Annotated walk-through of a nanobody redesigned against a NUDIX hydrolase

The target is a NUDIX hydrolase from Pseudomonadota, and the sequence used here may be only one domain of it. NUDIX enzymes typically cleave nucleoside diphosphates linked to another chemical group. The binder is a nanobody, a single antibody domain that usually grips its target through three loops, CDR1, CDR2 and CDR3. Residues in both proteins are numbered sequentially along the chain shown, not by an antibody scheme.

Target sequence: MSVKARPVVSTGAIIWRGGEVLLIRRGKPPFQGEWSIPGGKVEFGERLEEALIREVREETGVEIALTGLIGVYESLGADWHYVMVDYAARWISGAPRAGDDALDARFVPYEDALELIAWDTTRTALRDALAQRDRRPGPA

Starting nanobody: QVQLQESGGGLVQPGGSLRLSCAASGTIDRGSPMGWYRQAPGKERELVASIIMPFGTEYAESVEGRFTISRDNVKNTLYLQMNSLKPEDTAMYYCRDGSTDSWGQGTQVTVSS

The predicted pose of the binder on its target:
Amino acid sequence: MSVKARPVVSTGAIIWRGGEVLLIRRGKPPFQGEWSIPGGKVEFGERLEEALIREVREETGVEIALTGLIGVYESLGADWHYVMVDYAARWISGAPRAGDDALDARFVPYEDALELIAWDTTRTALRDALAQRDRRPGPA
Amino acid sequence: QVQLQESGGGLVQPGGSLRLSCAASGTIDRGSPMGWYRQAPGKERELVASIIMPFGTEYAESVEGRFTISRDNVKNTLYLQMNSLKPEDTAMYYCRDGSTDSWGQGTQVTVSS
């Protein structure tokens, strides 16, 4: 049986503009039509932070500054092992526009993001990001 | 438990395409890991493709680039698009919902030699 022996790693960004966060609506399979945070699968040889800033620019047209790690989130079972590394960021400039792979890109109020995101892993990351933002410790 | 029903299998020539569907008879959480498995005669059941929001998709090496898994939340349906089919793809194909550990009855795919 050819089961992959390695975890699949993805990254994402929770990007703040005031009380709003940036979401994209996916335009291609496998999750066409679903709202998500910007980001994607880690490729061999990519540095996470540089790739994430580039991906956000390509997917949405905005410039961001990463402000810290939110957390590492896992889903693990008999036949799968997924790892997501999510970063907090601040919007710097640009009006969101959907890139080639998206149906929509927009800033939405934080509470609306919780309703649009239909799965627990990213909802947990959103709550963690808010909790960390409210504390505003130094980098950490 | 969620009941799953596969369809779309059949007999096809090498190089052909099929699209398998897996309809669910209940609510499947959007974050639930789902997948397609296959079992050829005399072989163990193997994972073909998996999908889990937000992490993405994974494919068995033997089908990478030829098969595409997708999910339609409005229709509550999981799909497997199979292109460039080969005789070694001949198997019974099963849909699985990992959160409930539910399986479908299977749909036969036969690629003629």

Everything below, structures and outcomes alike, was computed from a model's judgement of the interface, and nothing was measured.

In the starting model, CDR2 supplied most of the contacts. The binder's Ile51 and Met53 lay against the target's Phe31, Phe55 reached Tyr82 and Met84, and Glu58 formed a salt bridge with Lys41. In CDR1, Arg30 paired with the target's Glu34 and Pro33 rested on Trp80. In CDR3, Arg96 formed a salt bridge with Asp79. The framework helped too, with Tyr37 hydrogen-bonded to Asp79 and Asn73 to Glu34. Each variant below is compared with the parent, meaning the best design so far.

1. The first mutation was T57W, near the end of CDR2. Thr57 lay against the target's Pro30, and its backbone hydrogen-bonded to Lys41. The variant was predicted to bind more tightly than the starting design and became the new parent. Trp57 kept both contacts, while Phe55 gained contact with Gly39 and Thr68 with Pro29; Met53 lost its contact with Glu34. A likely reason is that tryptophan offers a proline far more nonpolar surface than threonine does.

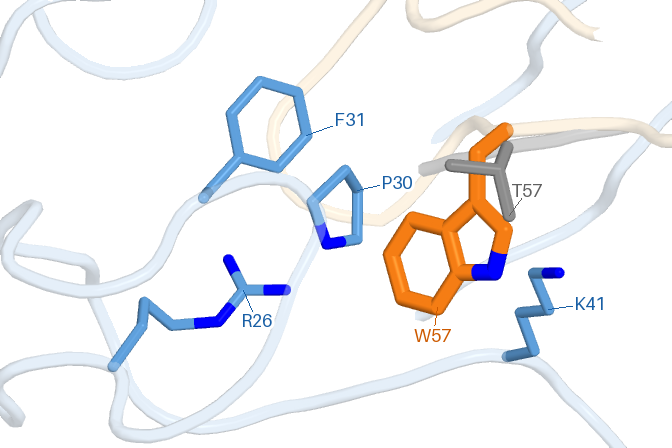
T57W beside the target's Pro30, Phe31 and Lys41, with the old side chain in gray, the new one in orange and the target's residues in blue. The close-ups each come from a single predicted structure, whose polar contacts are dashed; the text follows the consensus of the predictions, so the two can differ.

2. Next came G98F, in CDR3. Gly98 had no steady contact with the target. With phenylalanine there, the modelled interaction got stronger, and the mutation was carried forward. Phe98 now lay against the target's Trp80, although Phe55 gave up its contact with Met84. Aromatic side chains commonly pair well, so the new contact with Trp80 probably accounts for the gain.

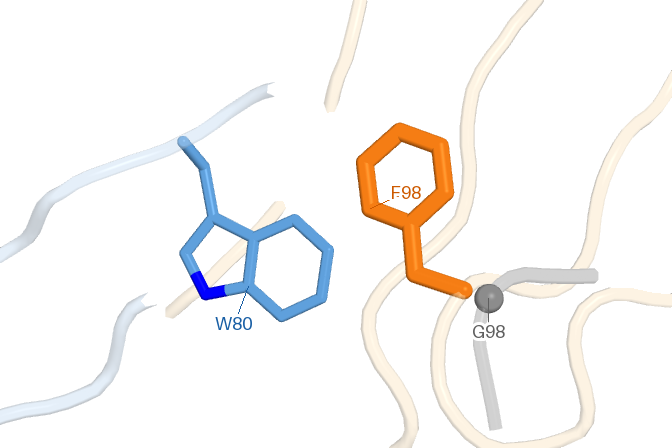
G98F and the target's Trp80.

3. The third variant carried G31N, in CDR1. The backbone of Gly31 hydrogen-bonded to the backbone of the target's Ala118. The predicted effect was close to neutral, so the parent stayed as it was. Asn31 touched Trp119 and Asp120 and hydrogen-bonded to Asp120, and Arg71 gained a salt bridge with Glu34, but the backbone bond to Ala118 was gone. The new polar contacts may simply have offset that loss.

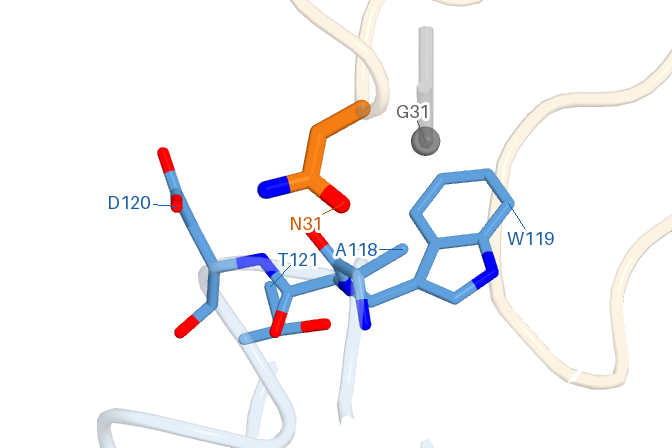
G31N near the target's Ala118, Trp119 and Asp120.

4. S50R changed the first residue of CDR2. In this parent, Ser50 only grazed the target's Lys4. The variant ranked far higher and became the new parent. Arg50 formed a salt bridge with Asp79, hydrogen-bonded to that residue's backbone and lay against Trp80. In exchange, Tyr37 and Arg96 both lost their own bonds to Asp79, and Trp57 lost its backbone bond to Lys41. Opposite charge is the plain inference: arginine suits an aspartate, though here it took over a partner that other binder residues had been using.

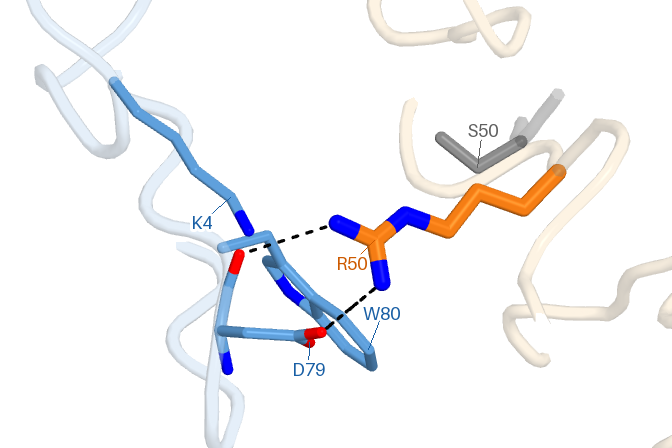
S50R with the target's Asp79 and Trp80.

5. I52V trimmed a side chain in the middle of CDR2. Ile52 sat against the target's Trp80 and Tyr82. The variant was predicted to bind about as well as the parent, which was kept. Val52 touched the same two residues. Valine is only slightly smaller than isoleucine and equally nonpolar, which fits the lack of change.

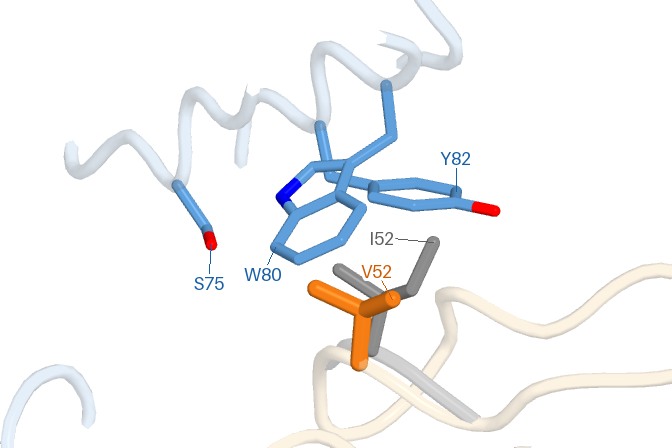
I52V against the target's Trp80 and Tyr82.

6. M53R placed a positive charge in CDR2. Met53 lay against the target's Ser75 and Tyr82. The modelled interaction became much weaker, and the mutation was dropped. Arg53 did form a salt bridge with Glu34 and touched Phe31 and Trp119, but Arg50 lost its contact with Trp80 and its bond to the backbone of Asp79, and Phe55 lost Met84. One new salt bridge probably did not repay the disturbance among its neighbours, though these contacts alone hardly explain so large a fall.

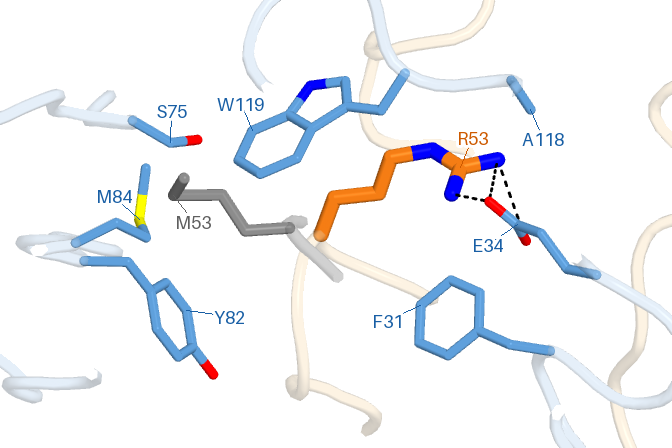
M53R among the target's Phe31, Glu34, Ser75, Tyr82 and Trp119.

7. The next variant combined M53R + G56F + W57T, all in CDR2. Met53 touched the target's Ser75 and Tyr82, Gly56 came just within reach of Tyr82, and Trp57 lay against Pro30 and Phe31. Together the three ranked far lower than the parent, which remained in place. The model did not settle on a trustworthy arrangement, so no new contacts can be described. M53R alone had already been predicted to weaken binding severely; what G56F and W57T added cannot be separated.

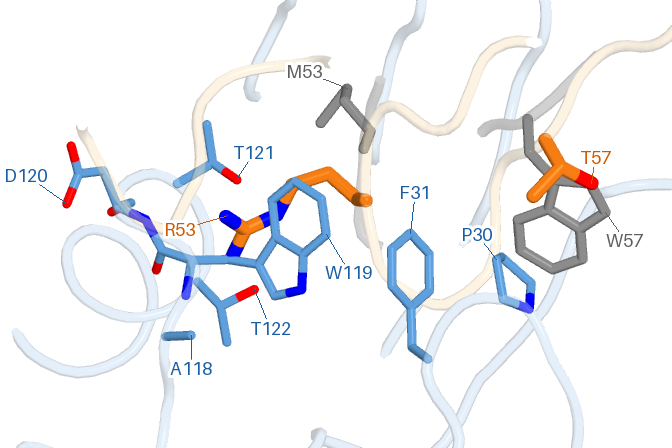
M53R and W57T, laid onto the parent's pose, near the target's Pro30, Phe31 and Trp119.

8. P54S was a single change in CDR2. Pro54 rested on the target's Trp119, and its backbone hydrogen-bonded to Arg26. The variant ranked level with its parent and was not carried forward. Ser54 kept both contacts and added a side-chain hydrogen bond to Arg26, while Arg30 lost Ala118 and Glu58 lost Tyr82. The small polar gain was perhaps balanced by those losses.

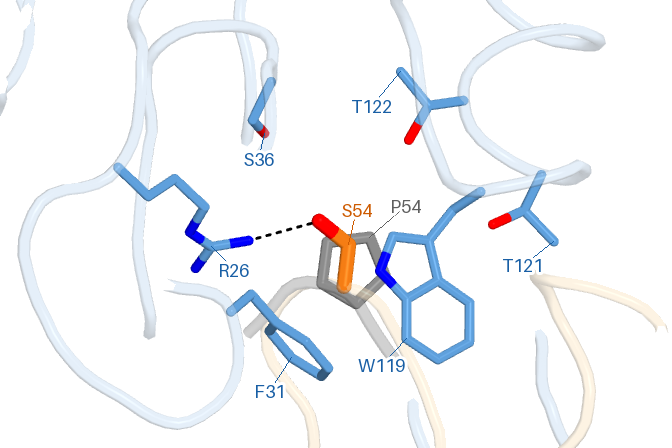
P54S near the target's Arg26 and Trp119.

9. P54S + F55I then altered two neighbours in CDR2. Pro54 held the contacts just described, and Phe55 lay against the target's Ser10, Arg26, Gly39, Gly40 and Met84. The pair was predicted to bind far more weakly, and the parent stood. Ser54 kept its contacts with Arg26 and Trp119, whereas Ile55 touched only Ser10, Tyr82 and Met84. Because P54S alone had made little difference, the fall points to F55I, probably because isoleucine is smaller than phenylalanine and lacks its aromatic ring.

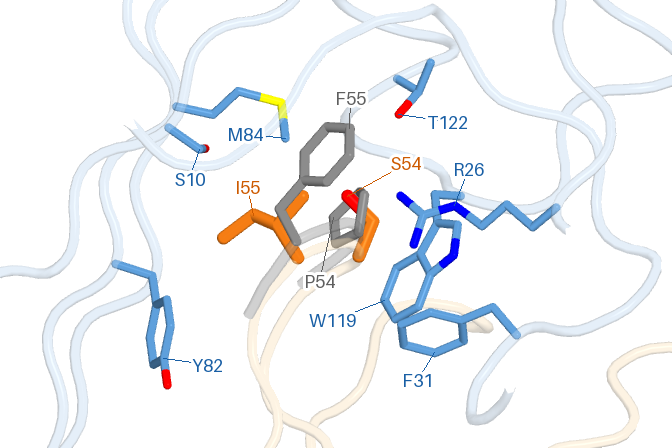
P54S and F55I with the target's Ser10, Arg26, Tyr82, Met84 and Trp119.

10. G31W returned to CDR1. In this parent, Gly31 made only slight contact with the target's Ala118 and Trp119. The predicted effect was strongly negative, and the mutation was left behind. Trp31 lay against Trp119, Asp120 and Thr121, yet Glu58 lost its contacts with Tyr82. Tryptophan may be too bulky here, since the much smaller asparagine had been tolerated at the same position.

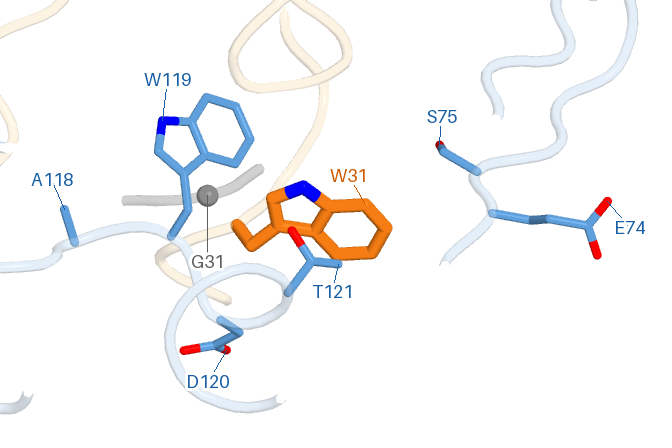
G31W near the target's Ala118, Trp119, Asp120 and Thr121.

11. G31N + M53G paired a CDR1 mutation with one in CDR2. Gly31 still made only slight contact with Ala118 and Trp119, while Met53 touched the target's Ser75 and Tyr82. The double variant ranked higher and became the new parent. Asn31 hydrogen-bonded to Asp120, including its backbone, and touched Trp119. Gly53 made little contact of its own, but Ile51 reached Trp119, Ile52 reached Val8 and Pro54 reached Tyr82. Arg50 lost its salt bridge with Asp79 and its contact with Trp80. Asparagine's polarity suits Asp120, and glycine may leave more room, but the gain belongs to the pair.

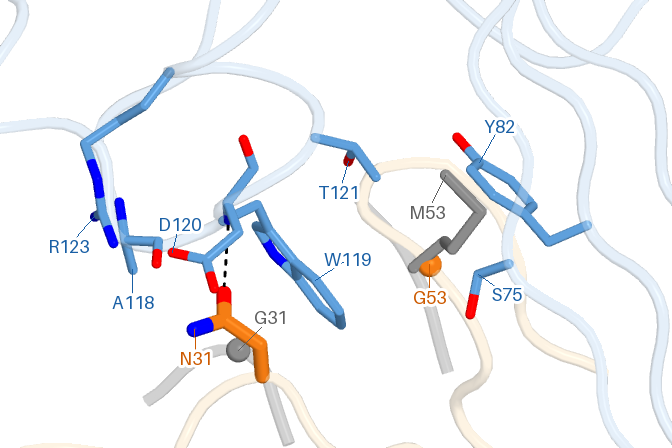
G31N and M53G with the target's Ser75, Tyr82, Trp119 and Asp120.

12. P54H was tried alone in this new parent. Pro54 lay against the target's Tyr82 and Trp119, with its backbone hydrogen-bonded to Arg26. The modelled interaction got weaker, and the parent was kept. That is surprising, because His54 hydrogen-bonded through its side chain to Arg26, Ser36 and Thr122, and its backbone bonded to both Arg26 and Tyr82. Ile51 lost its contact with Trp119, but the contacts do not really explain the result.

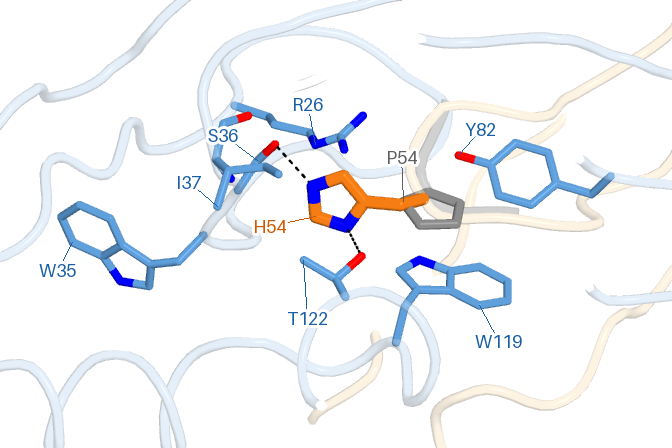
P54H among the target's Arg26, Ser36, Tyr82, Trp119 and Thr122.

13. P33K + F55I changed CDR1 and CDR2 together. Pro33 rested on the target's Trp80; Phe55 touched Ser10, Arg26, Ile37, Gly39, Gly40 and Met84, and its backbone hydrogen-bonded to Tyr82. The pair was predicted to bind far more weakly and was not adopted. Lys33 still touched Trp80, but Ile55 kept only Ser10 and gained Tyr82. The shrunken contact at position 55 is a likely contributor, in line with the earlier F55I variant, although P33K was never tested by itself.

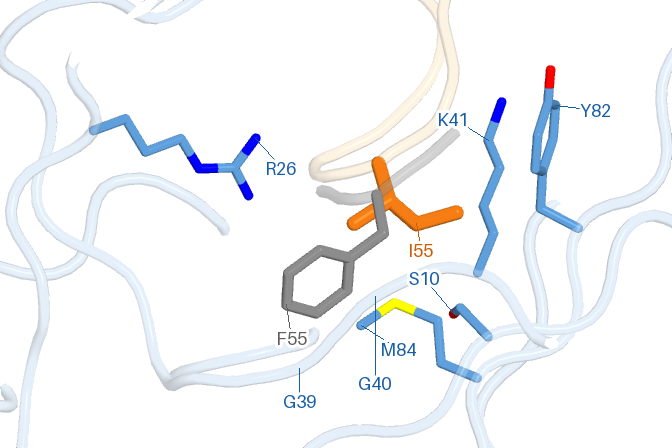
F55I with the target's Ser10, Gly39, Gly40, Tyr82 and Met84.

14. D29L + R50S + P54H touched CDR1 once and CDR2 twice. Asp29 had no steady contact with the target, Arg50 now held only a hydrogen bond to the backbone of Asp79, and Pro54 had the contacts seen in its last trial. The combination ranked higher than the parent and replaced it. Leu29 and Ser50 made no steady contact. His54 again bonded to Arg26, Ser36 and Thr122, now also to the backbone of Ile37, and Tyr37 regained its hydrogen bond to Asp79. Removing Arg50 may have freed Asp79 for Tyr37, but the three mutations cannot be credited separately.

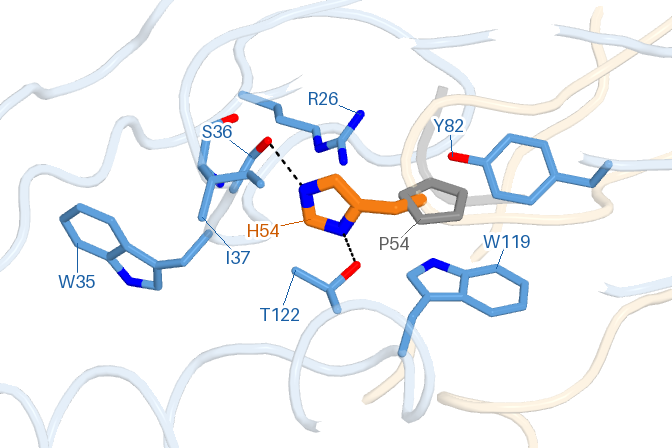
P54H with the target's Arg26, Ser36, Ile37, Trp119 and Thr122.

15. I52Y revisited the middle of CDR2. Ile52 lay against the target's Val8, Trp80 and Tyr82. The variant ranked much the same as the parent, which was retained. Tyr52 touched the same three residues, and Phe55 gained contact with Tyr82. Evidently this spot accepts an aromatic side chain as readily as an aliphatic one.

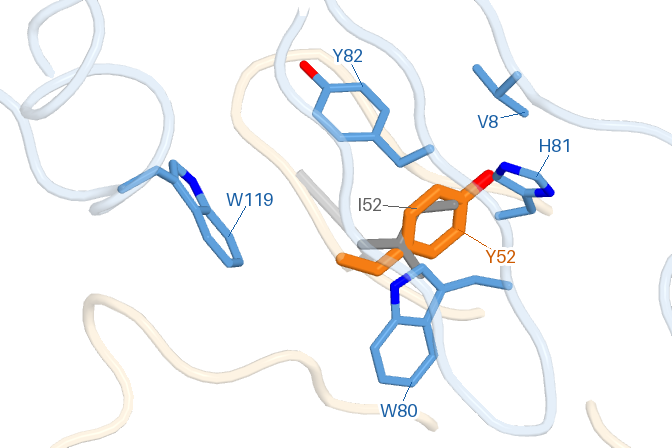
I52Y beside the target's Val8, Trp80 and Tyr82.

The best design overall was therefore the D29L + R50S + P54H variant, predicted to bind far more tightly than the starting nanobody. Relative to that start it carries D29L, G31N, M53G, P54H, T57W and G98F, with position 50 back to serine.

Final nanobody: QVQLQESGGGLVQPGGSLRLSCAASGTILRNSPMGWYRQAPGKERELVASIIGHFGWEYAESVEGRFTISRDNVKNTLYLQMNSLKPEDTAMYYCRDFSTDSWGQGTQVTVSS

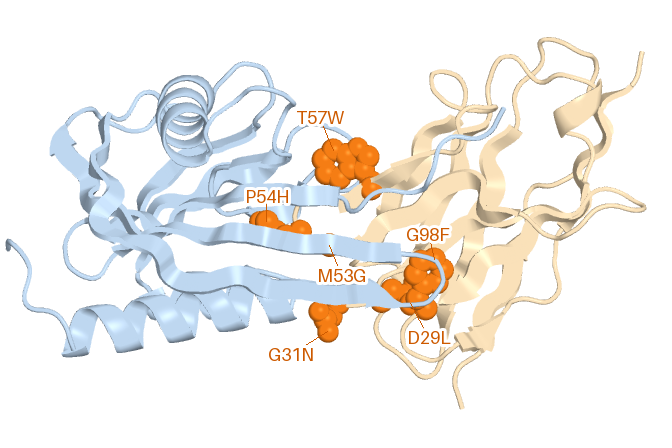
The whole final complex, with the target in pale blue, the nanobody in pale orange and the side chains that differ from the start shown as orange spheres.

What does this target want from a binder? The predictions favor a CDR2 rich in nonpolar and aromatic surface. Position 55 should stay phenylalanine, which fills the area around Ser10, Gly39, Gly40 and Met84; both variants with isoleucine there fell sharply. Position 57 favors tryptophan against Pro30, and position 52 takes valine, isoleucine or tyrosine about equally well. In CDR3, phenylalanine at 98 suits Trp80.

Near Asp120, position 31 favors a small polar residue such as asparagine over tryptophan, although asparagine's benefit appeared only alongside M53G. At position 53, arginine is best avoided, and glycine did well in that same pair. Asp79 welcomes a hydrogen bond or a positive charge, which Tyr37 and Arg96 supply in the final model. Arginine at position 50 helped greatly at first, yet was later replaced within a better combination, so its value seems to depend on its surroundings. So does that of histidine at 54, predicted to be harmful alone but acceptable alongside D29L and R50S. The broader lesson is that a new hydrogen bond or salt bridge is not enough by itself: the predictions favor changes that leave the neighbouring contacts in place.